Scientist: How does a binder cover exposed hydrophobic side chains while satisfying the charges around them? That is the problem at this site on Pal, a peptidoglycan-associated lipoprotein from Nitrospirota.

The target sequence is: MIEAIAPPVALPEPPPPEPPVPAAVSVPEPVDVYFGYDKAALKEHDKAALDVLTELLRADPGKQLLVEGHCDERGTVAYNLTLGEKRAKAVKQYLEGKGVLSSRIETASYGKERPVCTEHSVACWKKNRRAHVVVQ

The starting minibinder, of 83 residues, is: SVEEKIKEHEEVIEMLKEMVKKYAGEDQAWIFNRALSSIEKLIELMKKANKEGDEEEVEIISDIISRVLTAVARLLLALARAS

Computed backbone of the complex, before any changes:
């Protein structure tokens, strides 16, 4: 699977490279947290998944989390950047409450700019309303 | 079926419990056992969603279970290779 080496957007931004050919993997799978429309609330299964990640971080002190907030296409770019940040922070705040040091959790928001699905459908929008949690 | 997928997840959990006994040191075994307990909670939520007929929720939880089981397995295999 392509690990997209999409650089974090910095201003000014260099052009993104093409994704590399898939490489051998020892990196844990990312976990996605899905949200309702215009919501940033965590569900019980999200909390249970994050509890697993808490233990994995405890077992591997050299690892950190990057939490990337995402939105579906509806609404302005600016509004969705804020909503994505709220989603990423909801995940971070939960993990902090479980004892994960703030320094081990980085948040970013891509708003609606990095969709996993581009169809104009309810099914696609549900896939885009997510926080993408990556172990680094 | 959903019931078959649940049983498959439960079988993987049991295999990982055996890997914890085999490869995790005494000071790390409790960490992995807590992680596996959290995954068992996900299975209970999947069963609840299935009983309620919430097919979308079942599918979401099943995908989460697969991902976190893979994460635990890979870390345990890494410990086995480092020993």
């Amino acid at each position: 699977m392509i690990e997209a080496i999409a650089p974090p957007v910095a201003l000014p931004e260099p052009p993104p490279p093409e994704p590399p050919v898939p490489a051998a993997v020892s990196v844990p799978e990312p976990v996605d947290v899905y949200f309702g429309y215009d919501k940033a609330a965590l569900k019980e299964h999200d909390k249970a998944a994050l509890d697993v990640l808490t233990e994995l971080l405890r077992a591997d002190p050299g690892k950190q989390l990057l939490v990337e907030g995402h939105c579906d296409e509806r609404g302005t770019v600016a509004y969705n950047l804020t909503l994505g940040e709220k989603r990423a922070k909801a995940v971070k705040q939960y993990l902090e409450g479980k004892g994960v040091l703030s320094s081990r959790i980085e948040t970013a928001s891509y708003g609606k700019e990095r969709p996993v699905c581009t169809e104009h459908s309810v099914a696609c929008w549900k896939k885009n309303r997510r926080a993408h949690v990556v172990v680094q | 079926s959903v019931e078959e997928k649940i049983k498959e997840h439960e079988e993987v959990i049991e295999m990982l419990k055996e890997m914890v006994k085999k490869y995790a040191g005494e000071d790390q075994a409790w960490i992995f056992n807590r992680a596996l307990s959290s995954i068992e909670k996900l299975i209970e939520l999947m069963k609840k969603a299935n009983k309620e007929g919430d097919e979308e929720e079942v599918e979401i939880i099943s995908d989460i279970i697969s991902r976190v089981l893979t994460a635990v397995a890979r870390l345990l295999l890494a410990l086995a290779r480092a020993s």

Colleague: Its second and third helices face the target. Every structure and outcome here is computed, and no affinity is measured. Each round is compared with the incumbent, the best design so far.

Scientist: Suppose Q28M and I31M are present in helix 2. Is it a poorer binder?

Colleague: Yes, it is predicted to be poorer. Position 28 trades a hydrogen bond to the target's A59 backbone for packing, and position 31 leaves target E55. Binder R67 also loses its hydrogen bond to the target's P30 backbone.

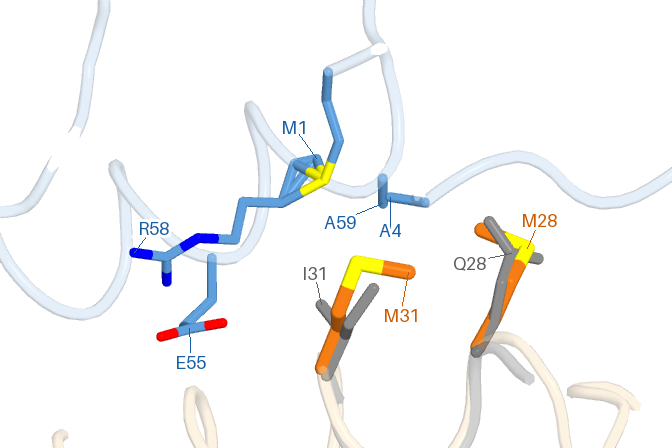
Q28M and I31M near target E55, R58 and A59, with old side chains gray, new ones orange and target residues blue. In every panel, a dashed line is a polar contact in that particular model; only those that persist from model to model count as bonds in the text.

Scientist: Rate A49S in helix 2 with V68L in helix 3 for affinity.

Colleague: Strongly negative, as modelled. Binder position 49 has no stable contact either way. L68 reaches target A49 as well as V52, but binder R74 loses its hydrogen bond to the target's V27 backbone.

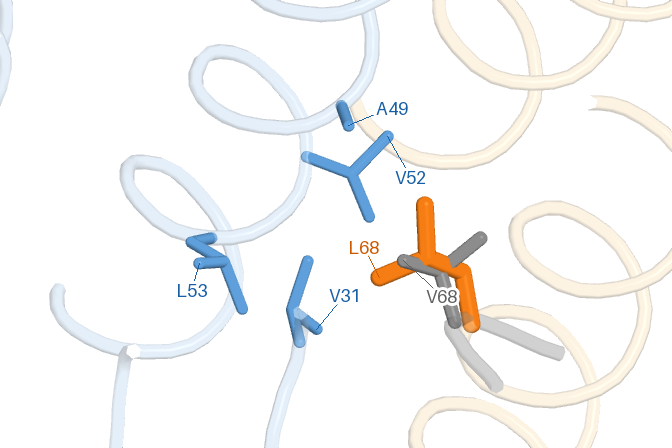
V68L beside target V31, A49, V52 and L53.

Scientist: Is R34Q with K41Q worth synthesizing for tighter binding?

Colleague: No, predicted binding is far worse. These helix 2 residues originally form salt bridges with target E55 and E44, respectively. Neutral glutamines cannot, which may explain why the variant has no reliable placement.

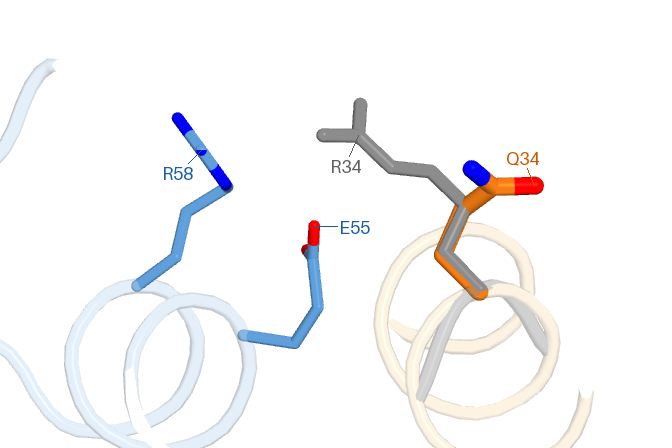
R34Q overlaid on the incumbent's pose, near target E55 and R58.

Scientist: Identify the impact of R34F with L75V.

Colleague: Computed binding strength drops sharply. F34 still lies against target E55, but without a salt bridge. In helix 3, V75 loses leucine's faint contact with target L56, A59 and D60. Either loss could matter.

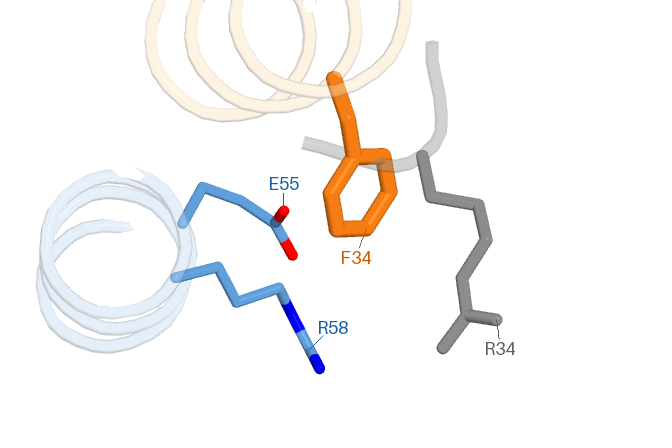
R34F beside target E55 and R58.

Scientist: True or false: A71L, in helix 3, strengthens binding.

Colleague: False; predicted binding weakens. Alanine grazes target P28 and L56, while leucine presses against both, plus V27 and E29. The binder shifts, however, and its I31 and A35 leave target E55, perhaps outweighing the gain.

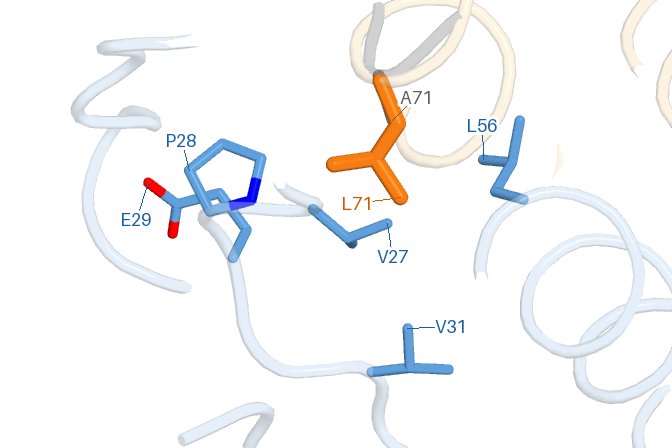
A71L among target V27, P28, E29 and L56.

Scientist: Does I61H improve binding, or is it a liability?

Colleague: It's a large predicted liability. I61, in helix 3, rests against target H45, and the variant cannot be placed with confidence. A polar ring may be a poor substitute for that hydrophobic support.

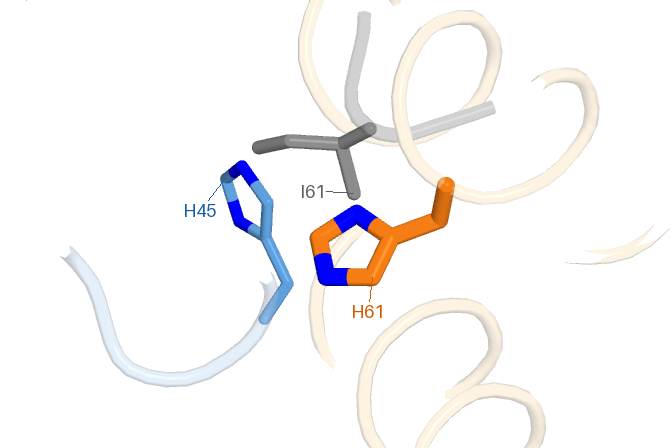
I61H beside target H45.

Scientist: Suppose I31P is present. Does the binder become poorer?

Colleague: No, it is predicted to be better, and becomes the incumbent. Proline keeps isoleucine's contacts with target E55, R58 and A59, while binder V72 and L75 settle against target L56 and D60, respectively. A compact residue here may let helix 3 sit closer.

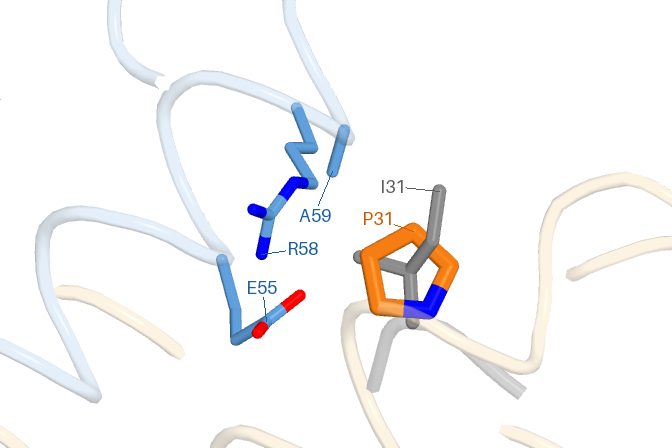
I31P beside target E55, R58 and A59.

Scientist: How do you rate A71L with L79I, both in helix 3?

Colleague: Positive for predicted affinity, so both carry forward with P31. Where alanine skims target E29 and L56, leucine packs against them and V135. Position 79 makes no lasting contact before or after. P31 may help accommodate the previously unfavorable leucine, but a contribution from L79I cannot be excluded.

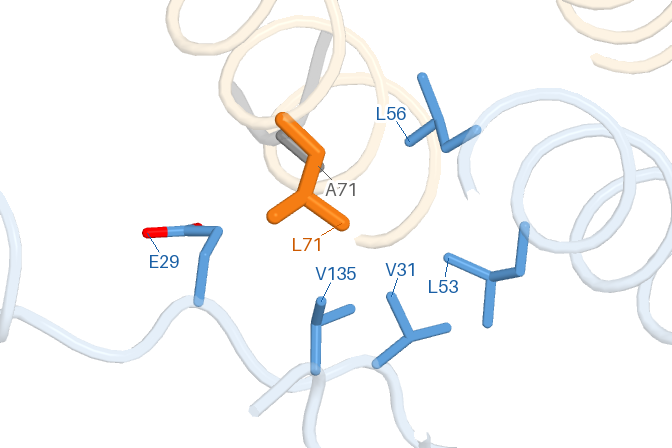
A71L among target E29, L56 and V135.

Scientist: Is V68L alone worth making?

Colleague: No, it is expected to bind worse. Valine touches target V52; leucine adds V31, A49 and L53. Those gains don't explain the decline, though the space may be too tight for leucine.

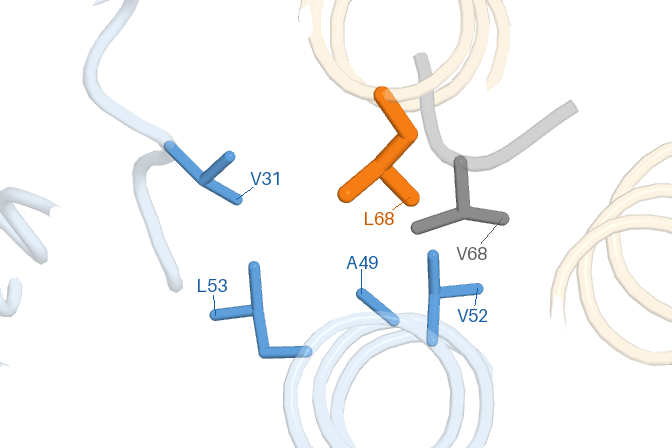
V68L among target V31, A49, V52 and L53.

Scientist: What is the impact of L45F with I60N?

Colleague: Predicted binding is about the same, so the incumbent stays. In helix 2, F45 covers target E44 and H45 as leucine does. In helix 3, I60 only brushes target Y34 and H45, while N60 rests on Y34.

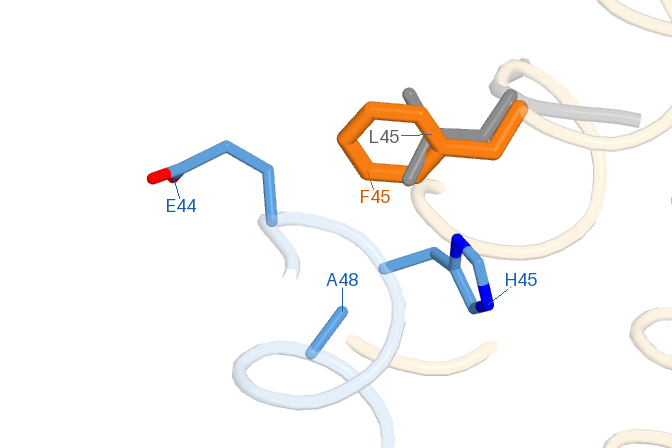
L45F beside target E44, H45 and A48.

Scientist: True or false: L42Y tightens binding.

Colleague: False; modelled binding is far weaker, with no dependable pose. L42, in helix 2, fits against target H45 and A48, where a bulky ring with a hydroxyl probably lacks room.

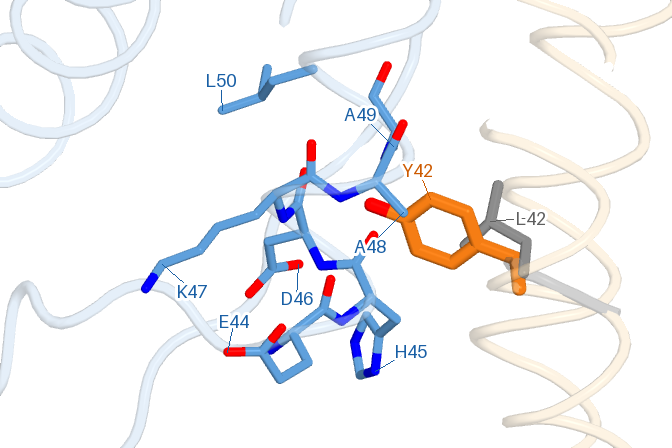
L42Y overlaid on the incumbent's pose, near target H45, A48 and A49.

Scientist: Do R67F and V72A, in helix 3, help or hurt?

Colleague: They hurt predicted binding badly. F67 lies along the target loop from P28 to V31, but lacks arginine's salt bridge to E29 and hydrogen bond to the P30 backbone. A72 still touches target L56. The polar losses are a plausible cause, though neither replacement appears alone.

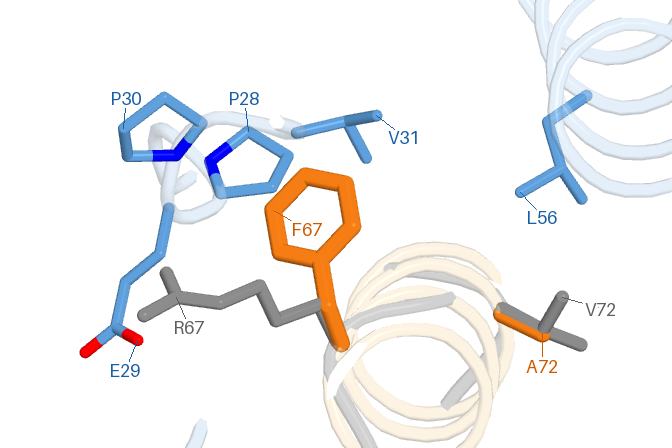
R67F and V72A with target P28, E29, P30, V31 and L56.

Scientist: Suppose helix 3 carries E56T and V68I. Is binding poorer?

Colleague: Yes, much poorer in the prediction. T56 stays against target K126 but gives up the salt bridge, while I68 reaches target V31 as well as V52. Lost charge pairing, crowding or both could be responsible.

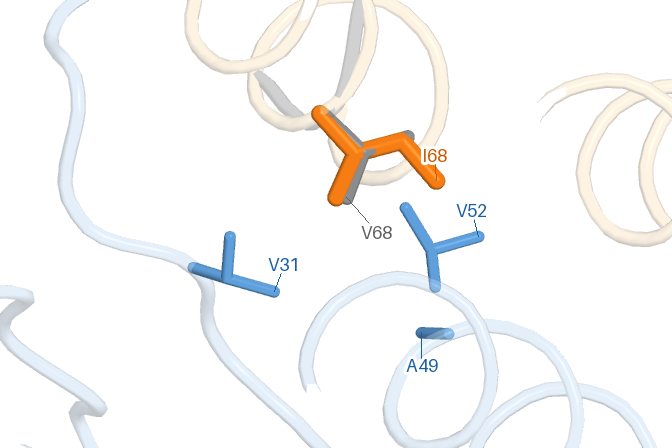
V68I beside target V31, A49 and V52.

Scientist: Rate S38H, in helix 2: positive, negative or null?

Colleague: Null, as computed, so it isn't kept. Serine lightly touches target A48, D51 and V52. Histidine leans on D51, but binder P31 and A35 lose contact with target E55 and V52, respectively, possibly an even trade.

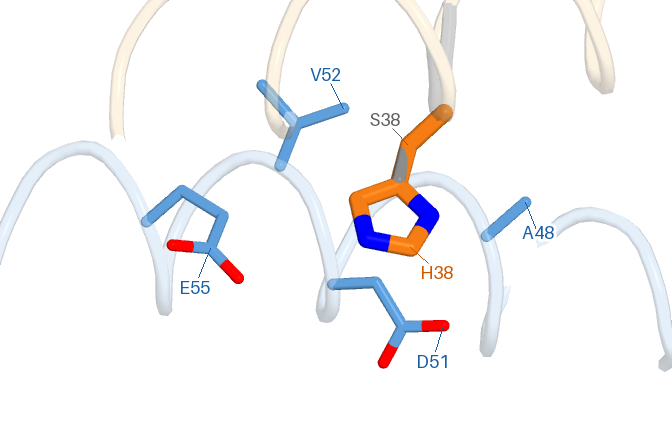
S38H near target A48, D51, V52 and E55.

Scientist: Is P31A worth synthesizing for tighter binding?

Colleague: Probably not; predicted binding looks unchanged, and proline stays. Alanine keeps target R58 and A59 but leaves E55, while binder Q28 regains its hydrogen bond to the A59 backbone. This suggests that small size matters more than proline's ring.

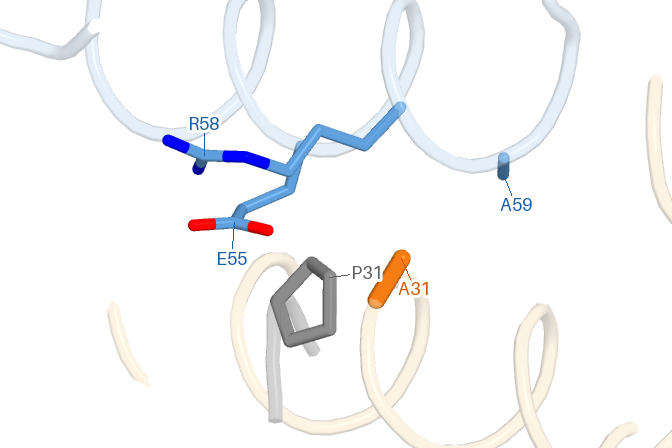
P31A beside target E55, R58 and A59.

Scientist: Identify the effect of E57L, in helix 3.

Colleague: Modelled binding is essentially unaffected, and the incumbent stands. Glutamate's hydrogen bond to target H45 gives way to a glancing contact, so that bond seems dispensable.

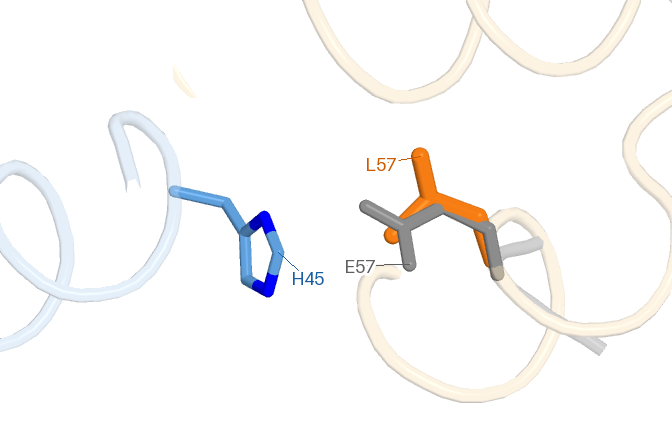
E57L beside target H45.

Scientist: True or false: R34K with E56L strengthens binding.

Colleague: False; it is predicted to be far weaker. K34 keeps the salt bridge to target E55 but sits near the target's positive R58. L56 touches target A123 and K126 without glutamate's salt bridge. Repulsion and lost pairing may both contribute.

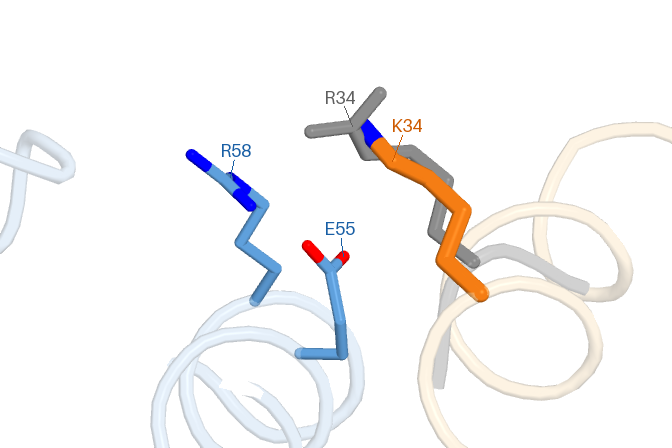
R34K beside target E55 and R58.

Scientist: Which design is best overall?

Colleague: The one carrying I31P, A71L and L79I. It is predicted to bind far better than the start, with a confidently modelled interface.

Its sequence is: SVEEKIKEHEEVIEMLKEMVKKYAGEDQAWPFNRALSSIEKLIELMKKANKEGDEEEVEIISDIISRVLTLVARLLLAIARAS

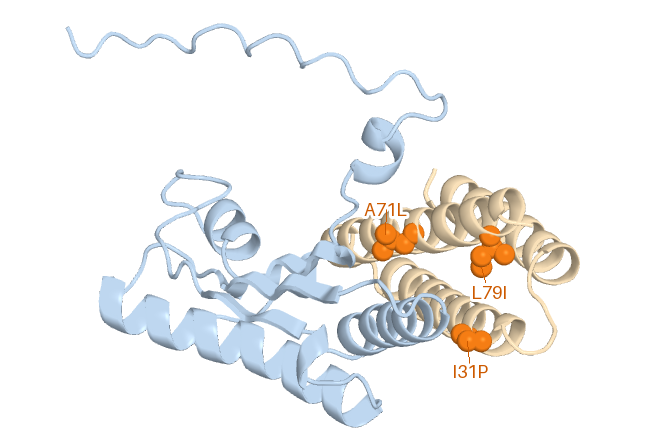
The final complex, with the target pale blue, the binder pale orange, and I31P, A71L and L79I as orange spheres.

Scientist: So what does this target want from a binder?

Colleague: The predictions favor a closely fitted aliphatic center: binder L42 and I61 against target H45, and V68 against target V52. They favor a compact proline or alanine at binder position 31. Leucine at 71, reaching target L56 and V135, is favored alongside P31 and I79, but not alone.

Around that center, they favor keeping complementary charges: binder R34, E56 and R67 opposite target E55, K126 and E29, respectively, although that evidence comes from paired replacements. Binder positions 38, 45, 57 and 60 look more tolerant. They argue against removing those salt bridges, putting tyrosine at 42 or histidine at 61, and enlarging V68, even when the larger side chain touches more of the target.